# A helical minibinder against a phenylalanyl-tRNA synthetase subunit

The starting design was a 67-residue helical minibinder lying across the strands and loops of its target, phenylalanyl-tRNA synthetase subunit alpha from Flavobacteriaceae. All structures and binding outcomes here were computed, and none came from an assay.

Target sequence: MKKDIQIPKVEEVYVAVVNEFNKVHQTQDWNAYIINNKDVDLDTVLIVSKGYSESKETPVMRHTLKMLPARSFAKIEFMPDELLALNNEFKITFFEGNTMFDKTYLFRKNTINKNALQTIPLMQERGVLVK

Starting binder: DDEAFREVEKKRGPEARQLLEMAHEVLKGKNEEEIENFIIVVARTYGYTDEEIEILWRYYKKVYLGQ

Structure prediction before any mutation:
């Protein structure tokens, strides 16, 4: 299939890996979130994540959202400590009306850590942000 | 055809079929062009070749679009 597809630039949709307290296990956990910082709803959101290094890859994880409201966020997945030493790609496809958007968000290995915590849009918890 | 799809599935594992099943579930109400573009973009992101993507799309049209 040699079809050239023009994808509009993705703005105001981010991925963050947030450090937050888990009351059940009494642990500080890393969780990945998609953040819709736009004033419009996202439709048909597909999120595909994979961890990798030069020598290994994790199984691909897939998540779908029927809709992500304007100015909101949703948890993608828990990230166990083993993933922090890998590169982590989140490939996100979504629609605004009939327009399809697609973007890959890359967290390079070892960049998710407590020394890299910053303020995350729309959230109270701090984390590592990729725009 | 079905045989070509099975060869892709042998090479890539169950991922190929799972991708098409998920596309069918999440793209209800989208037109054929929107579905085709979605499958192309996602499959390219996973590293499928253009030949493999054409096979995936033909199989999707047959199985889910009745063509």

Binder helix 3 ran along the middle of the interface, setting Phe38, Val41, Val42, Thr45 and Tyr46 against the target's strands. Helix 2 and the following loop reached target Asp43, Thr44, Arg62 and Phe95, while helices 3 and 4 held the target's N-terminal segment. Each design was built on the best design so far, and substitutions were carried forward only where stated.

## Helix 3 and its neighbours

Glu36→Met/Arg44→Glu replaced a binder glutamate that formed a salt bridge with target Lys3 and an arginine that hydrogen-bonded to the backbone of target Met1 and Lys3. The design was predicted to underperform the start. It could not be placed reliably on the target, so no contacts were available to explain why.

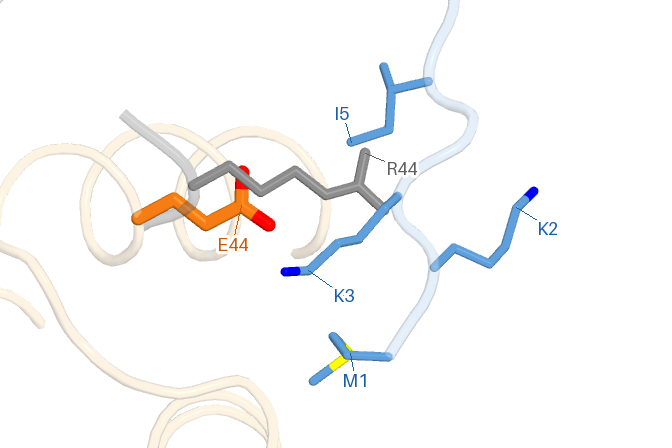
Arg44→Glu, with the old side chain in gray, the new one in orange, and target Met1, Lys2, Lys3 and Ile5 in blue. Only one of the repeated predictions is pictured each time, with dashes for its possible hydrogen bonds; only those that persist from model to model count as bonds in the text.

Thr45→Trp enlarged a binder residue that touched target Lys91 and hydrogen-bonded to it through the backbone. Predicted binding improved greatly, and the substitution was kept. The tryptophan spread across target Leu46, Val48, Lys91, Ile92 and Thr93. Its broad ring probably buried strand surface that threonine could not reach, outweighing losses that included the salt bridge from binder Glu15 to target Arg62.

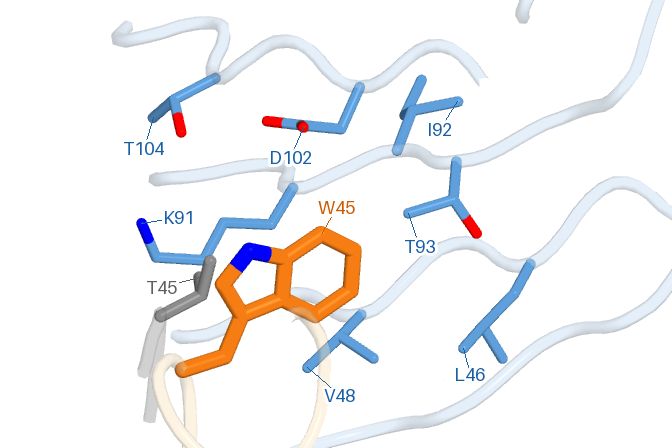
Thr45→Trp among target Leu46, Val48, Lys91, Ile92 and Thr93.

Gln18→Glu/Tyr46→Phe changed a binder glutamine with no lasting contact and a tyrosine resting on target Val60. The pair improved predicted affinity and was carried forward. Binder Phe46 met target Val48 as well as Val60, and Glu18 grazed target Arg62. Binder Glu33 and Glu36 engaged target Lys2, with Glu36 giving up its salt bridge. A ring without a hydroxyl may suit the nonpolar valines, although neither substitution was tested alone.

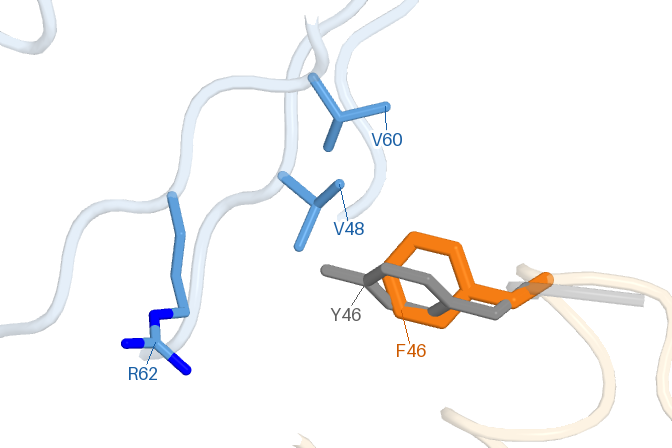
Tyr46→Phe beside target Val48, Val60 and Arg62.

## The binder loop and its flanking helices

Lys30→Val altered a binder loop residue that lay against target Phe95 and formed a salt bridge with target Asp43. In the prediction, it underperformed the best design so far. Valine still touched Phe95, so the missing charge pair was the likely cost.

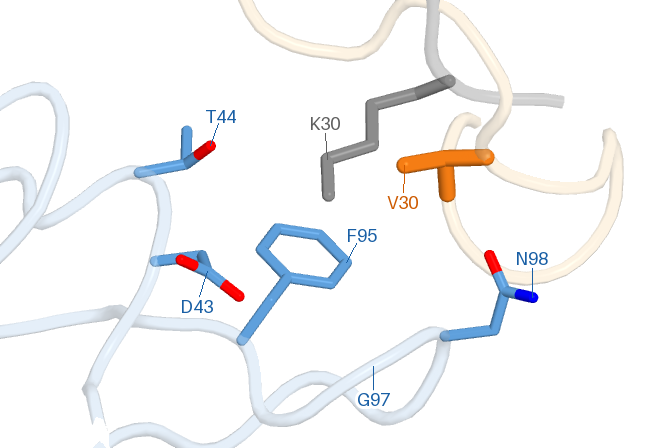
Lys30→Val near target Asp43, Thr44 and Phe95.

Glu33→Asp/Glu54→Asp shortened two acidic binder residues, the first paired with target Lys2 and the second resting on target Met1. Computed binding was about unchanged. Both aspartates kept those partners and added hydrogen bonds involving backbone atoms, suggesting that the shorter side chains had enough reach.

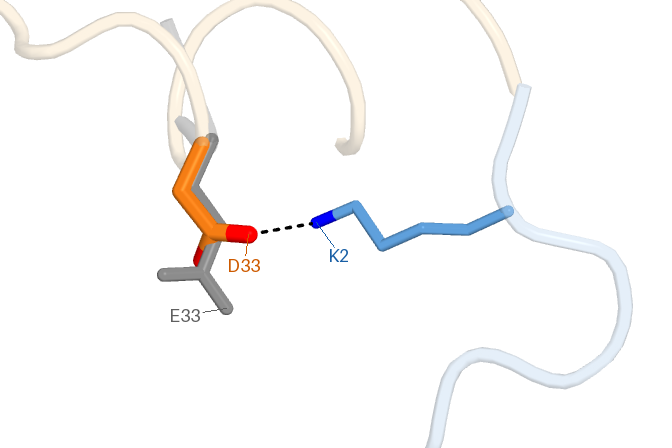
Glu33→Asp with target Lys2.

Met22→Trp put a large ring on binder helix 2, where methionine had touched target Leu46 and Arg62. This sharply weakened predicted affinity. Tryptophan retained both partners and added target Val48, but binder Val26 lost target Thr44. The rigid ring may have disturbed how the helix sat, showing that a new contact need not mean a better fit.

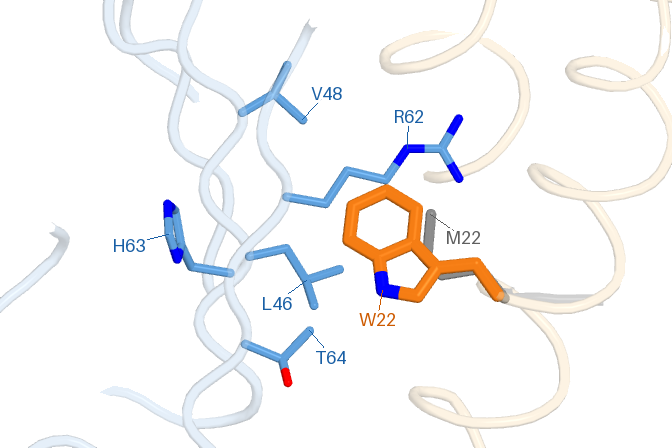
Met22→Trp against target Leu46, Val48 and Arg62.

Lys30→Leu/Glu54→Asp replaced the binder lysine that met target Asp43 and Phe95, along with the glutamate on target Met1. The design was predicted to fall far behind the best so far. Both new residues still made packing contacts, but the salt bridge vanished, binder Leu27 left Phe95, and binder Glu36 left target Lys2. Losing the lysine's charge plausibly contributed, as it seemed to with valine.

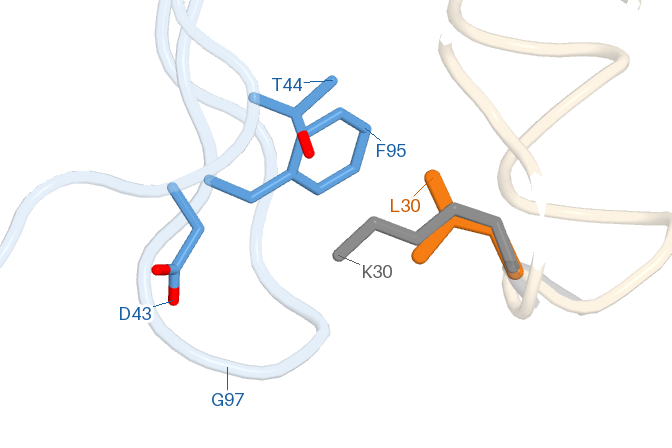
Lys30→Leu near target Asp43, Phe95 and Gly97.

Met22→Gln/Arg44→Asn changed the binder methionine on target Leu46 and Arg62 and the arginine bonded to the backbone of target Lys3. Modelled binding dropped steeply. Binder Gln22 still touched Leu46 and hydrogen-bonded to Arg62, but Asn44 found no stable partner, and binder Glu33 and Glu36 released target Lys2. Added polarity beside Leu46, a looser hold on the N-terminal segment, or both could have been responsible.

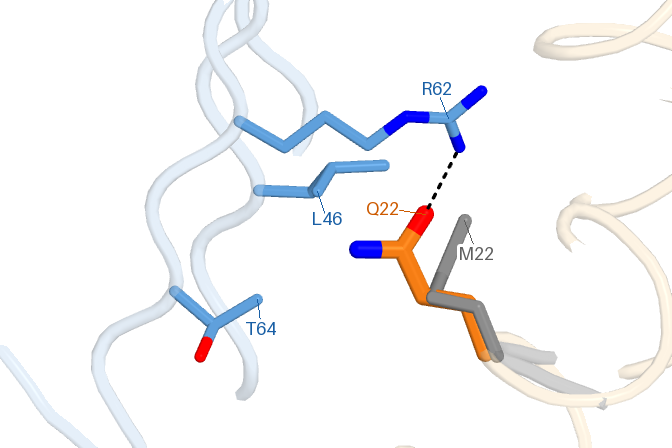
Met22→Gln beside target Leu46, Arg62 and Thr64.

## Around target Phe95 and Leu46

Asn31→Thr/Glu34→Ala replaced a binder loop residue without a regular partner and a glutamate lying against target Phe95 and Asn98. Together they raised predicted affinity, and both were kept. Both new residues touched Asn98, with Thr31 adding a backbone hydrogen bond. Binder Lys30 also bonded to the backbone of target Gly97, and binder Phe38 reached Phe95. The pair may have let this region settle closer to the target.

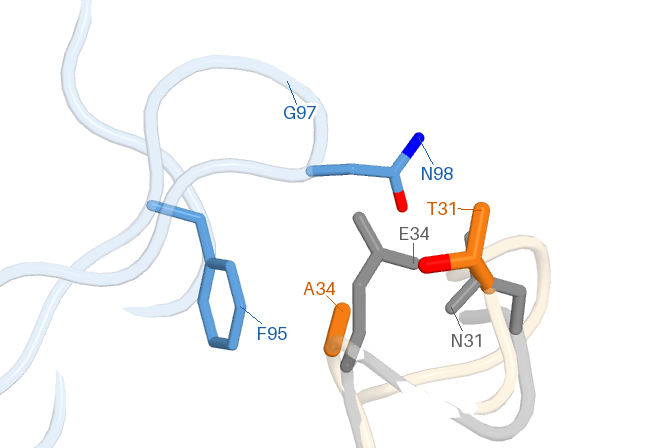
Asn31→Thr/Glu34→Ala with target Phe95, Gly97 and Asn98.

Val26→Leu lengthened a side chain on binder helix 2 that touched target Thr44. It was predicted to outperform the best design so far and was retained. Leucine rested on target Thr64 instead, so its extra reach probably gave a better fit against that strand.

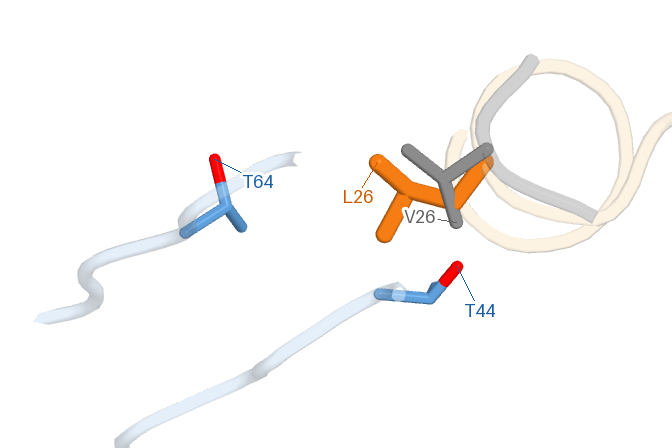
Val26→Leu with target Thr44 and Thr64.

Val42→Met/Phe46→Lys changed binder residues that sat on target Leu46 and Val48, respectively. Predicted binding was reduced. Methionine held on to Leu46, but lysine made no persistent contact, and binder Trp45 lost Leu46. A charge may have suited this nonpolar patch poorly, or methionine may have crowded the tryptophan.

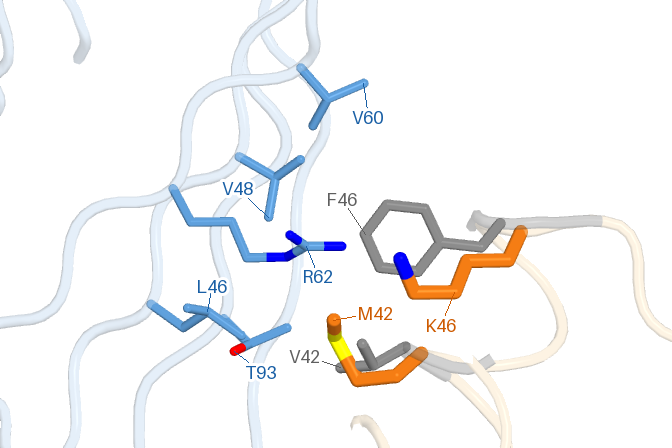
Val42→Met/Phe46→Lys near target Leu46, Val48 and Val60.

Lys30→Trp removed the binder lysine that by now engaged target Asp43, Phe95 and the Gly97 backbone. It weakened computed affinity. The ring lay against Asp43 and Phe95 without the lysine's polar bonds, and binder Thr31 and Ala34 lost target Asn98. Bulk apparently could not stand in for positive charge.

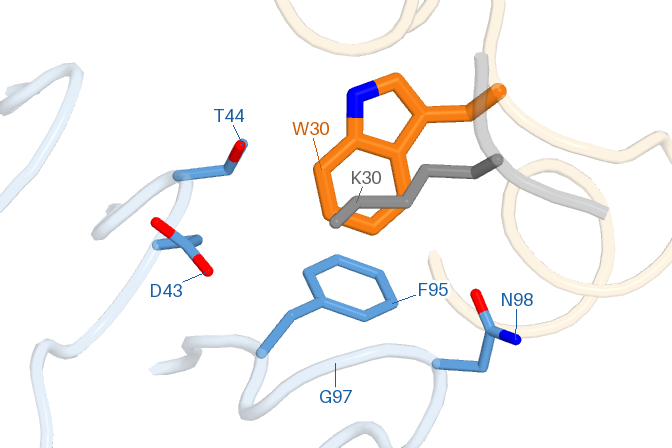
Lys30→Trp among target Asp43, Phe95, Gly97 and Asn98.

Thr31→Asn/Phe38→His restored asparagine at the binder position touching target Asn98 and changed the ring that met target Leu46, Phe95 and Met100. The prediction roughly matched the best design so far. Binder Asn31 preserved the Asn98 contacts, which fits a backbone bond needing no particular side chain. Binder His38 lost Leu46 but kept its other partners, and new packing elsewhere may have compensated.

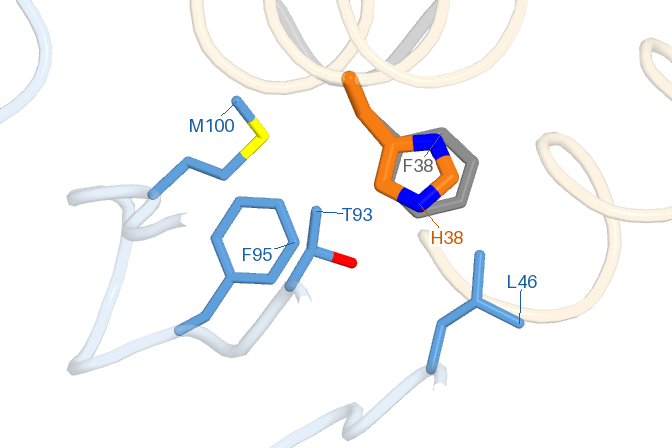
Phe38→His beside target Leu46, Phe95 and Met100.

## The target's strands and the surrounding rim

Glu18→Ser removed a charge from a binder position that had no consistent target contact. Predicted binding stayed about the same. Serine only brushed target Arg62, suggesting that the glutamate had contributed little.

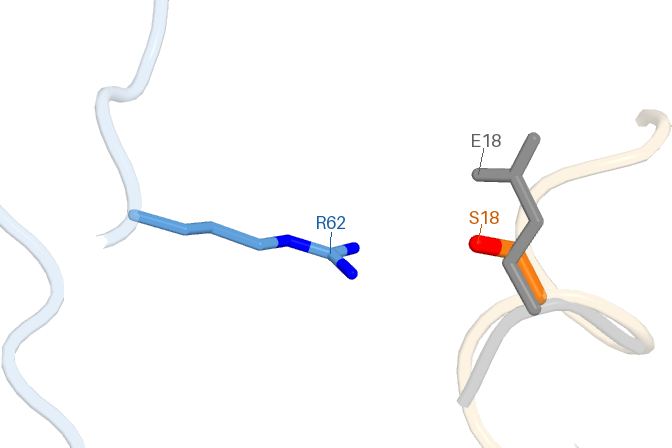
Glu18→Ser near target Arg62.

Trp45→Phe shrank the binder ring spanning target Leu46, Val48, Lys91, Ile92 and Thr93. It greatly weakened predicted affinity. Phenylalanine reached only Val48 and Lys91. Together with the earlier threonine, this suggested that the site needed tryptophan's breadth and that aromatic character alone was insufficient.

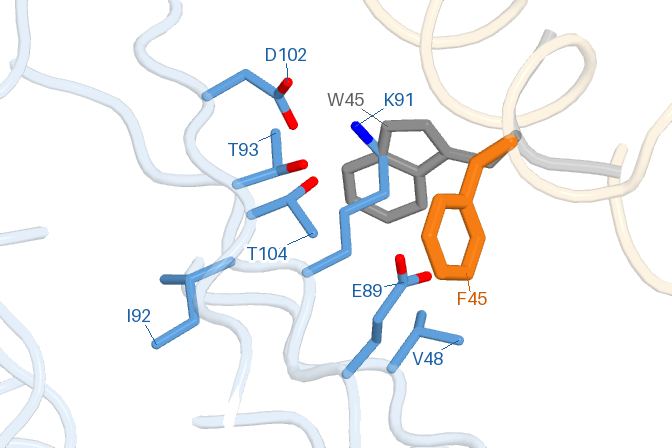
Trp45→Phe among target Val48, Lys91, Ile92 and Thr93.

Glu33→Asp, this time alone, shortened the binder's salt-bridge partner for target Lys2. The design was computed to be about level with the best so far. Aspartate kept the bridge and added a backbone hydrogen bond, so either acid seemed adequate.

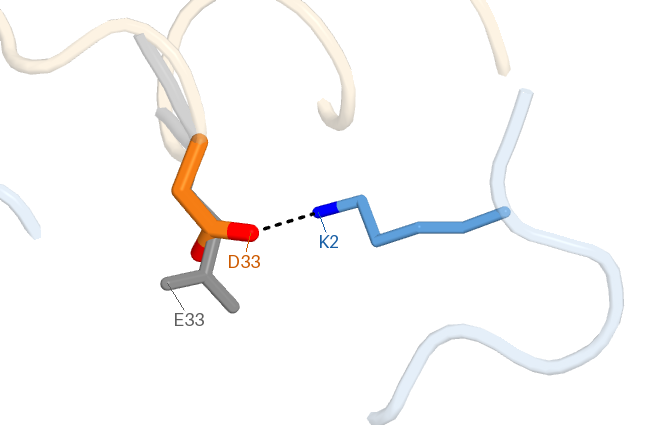
Glu33→Asp beside target Lys2.

Leu27→Ile moved the branch point of a binder loop residue resting on target Thr44 and Phe95. Modelled binding declined. Isoleucine touched the same residues, so the contacts did not explain the difference.

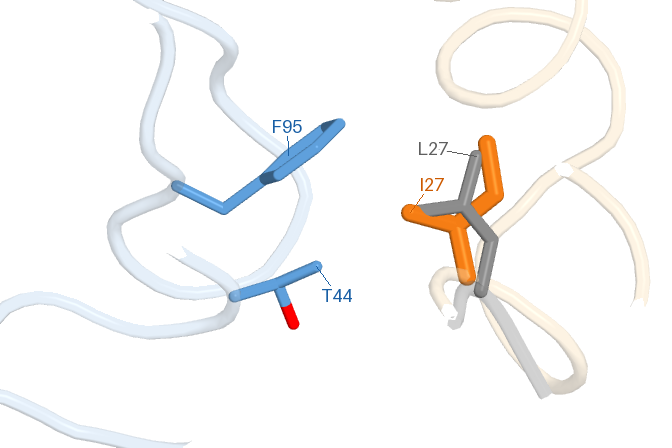
Leu27→Ile with target Thr44 and Phe95.

Glu15→Lys reversed the charge of a binder residue that no longer held a target partner. It left predicted affinity essentially as it was. Lysine also stayed unengaged, which probably explains why the charge mattered so little.

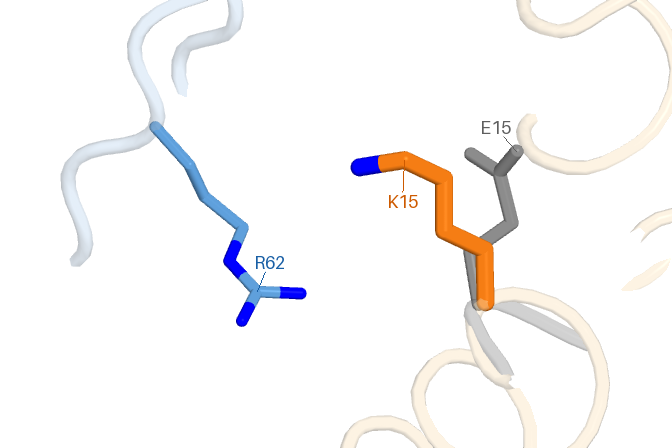
Glu15→Lys near target Arg62.

Val41→Trp enlarged a binder residue seated on target Met100 and Asp102. It was predicted to underperform the best design so far by a wide margin. Tryptophan kept both partners and hydrogen-bonded to Asp102, but binder Glu36 and Asn37 lost their bonds to target Lys2. The bulky ring may have displaced the target's N-terminal segment.

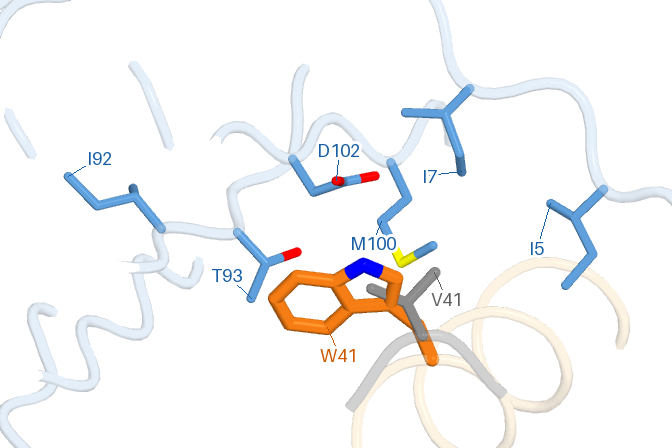
Val41→Trp among target Ile5, Ile7, Met100 and Asp102.

## The whole interface

The best design overall carried Gln18→Glu/Val26→Leu/Asn31→Thr/Glu34→Ala/Thr45→Trp/Tyr46→Phe. It was predicted to bind far better than the start, with a confidently modelled interface.

Final binder: DDEAFREVEKKRGPEARELLEMAHELLKGKTEEAIENFIIVVARWFGYTDEEIEILWRYYKKVYLGQ

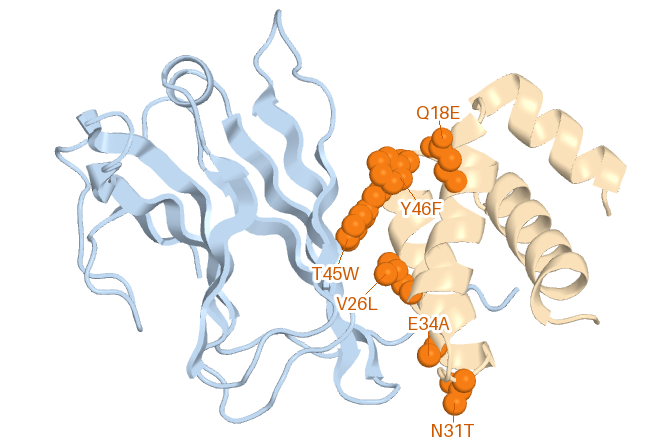
The final complex, with the target in pale blue, the binder in pale orange, and side chains that differ from the start as orange spheres.

The predictions favored a binder that covered the target's strands with well-fitted nonpolar side chains. The clearest preference was for tryptophan at binder position 45, spanning target Leu46, Val48 and Lys91 through Thr93. The favored surroundings were methionine at binder position 22, leucines at 26 and 27, a compact valine at 41, and phenylalanine at 46, although that position was only changed in pairs.

At the rim, the predictions favored lysine at binder position 30 facing target Asp43, the Thr31/Ala34 combination beside target Asn98, and intact polar contacts with the target's N-terminal segment. Either acid served at binder position 33, and positions 15 and 18 tolerated the changes tried. The changes to avoid, by these predictions, were a smaller residue at 45, an uncharged one at 30, isoleucine at 27, and tryptophan at 22 or 41. Pairs that replaced binder Arg44 or put lysine at 46 were also disfavored.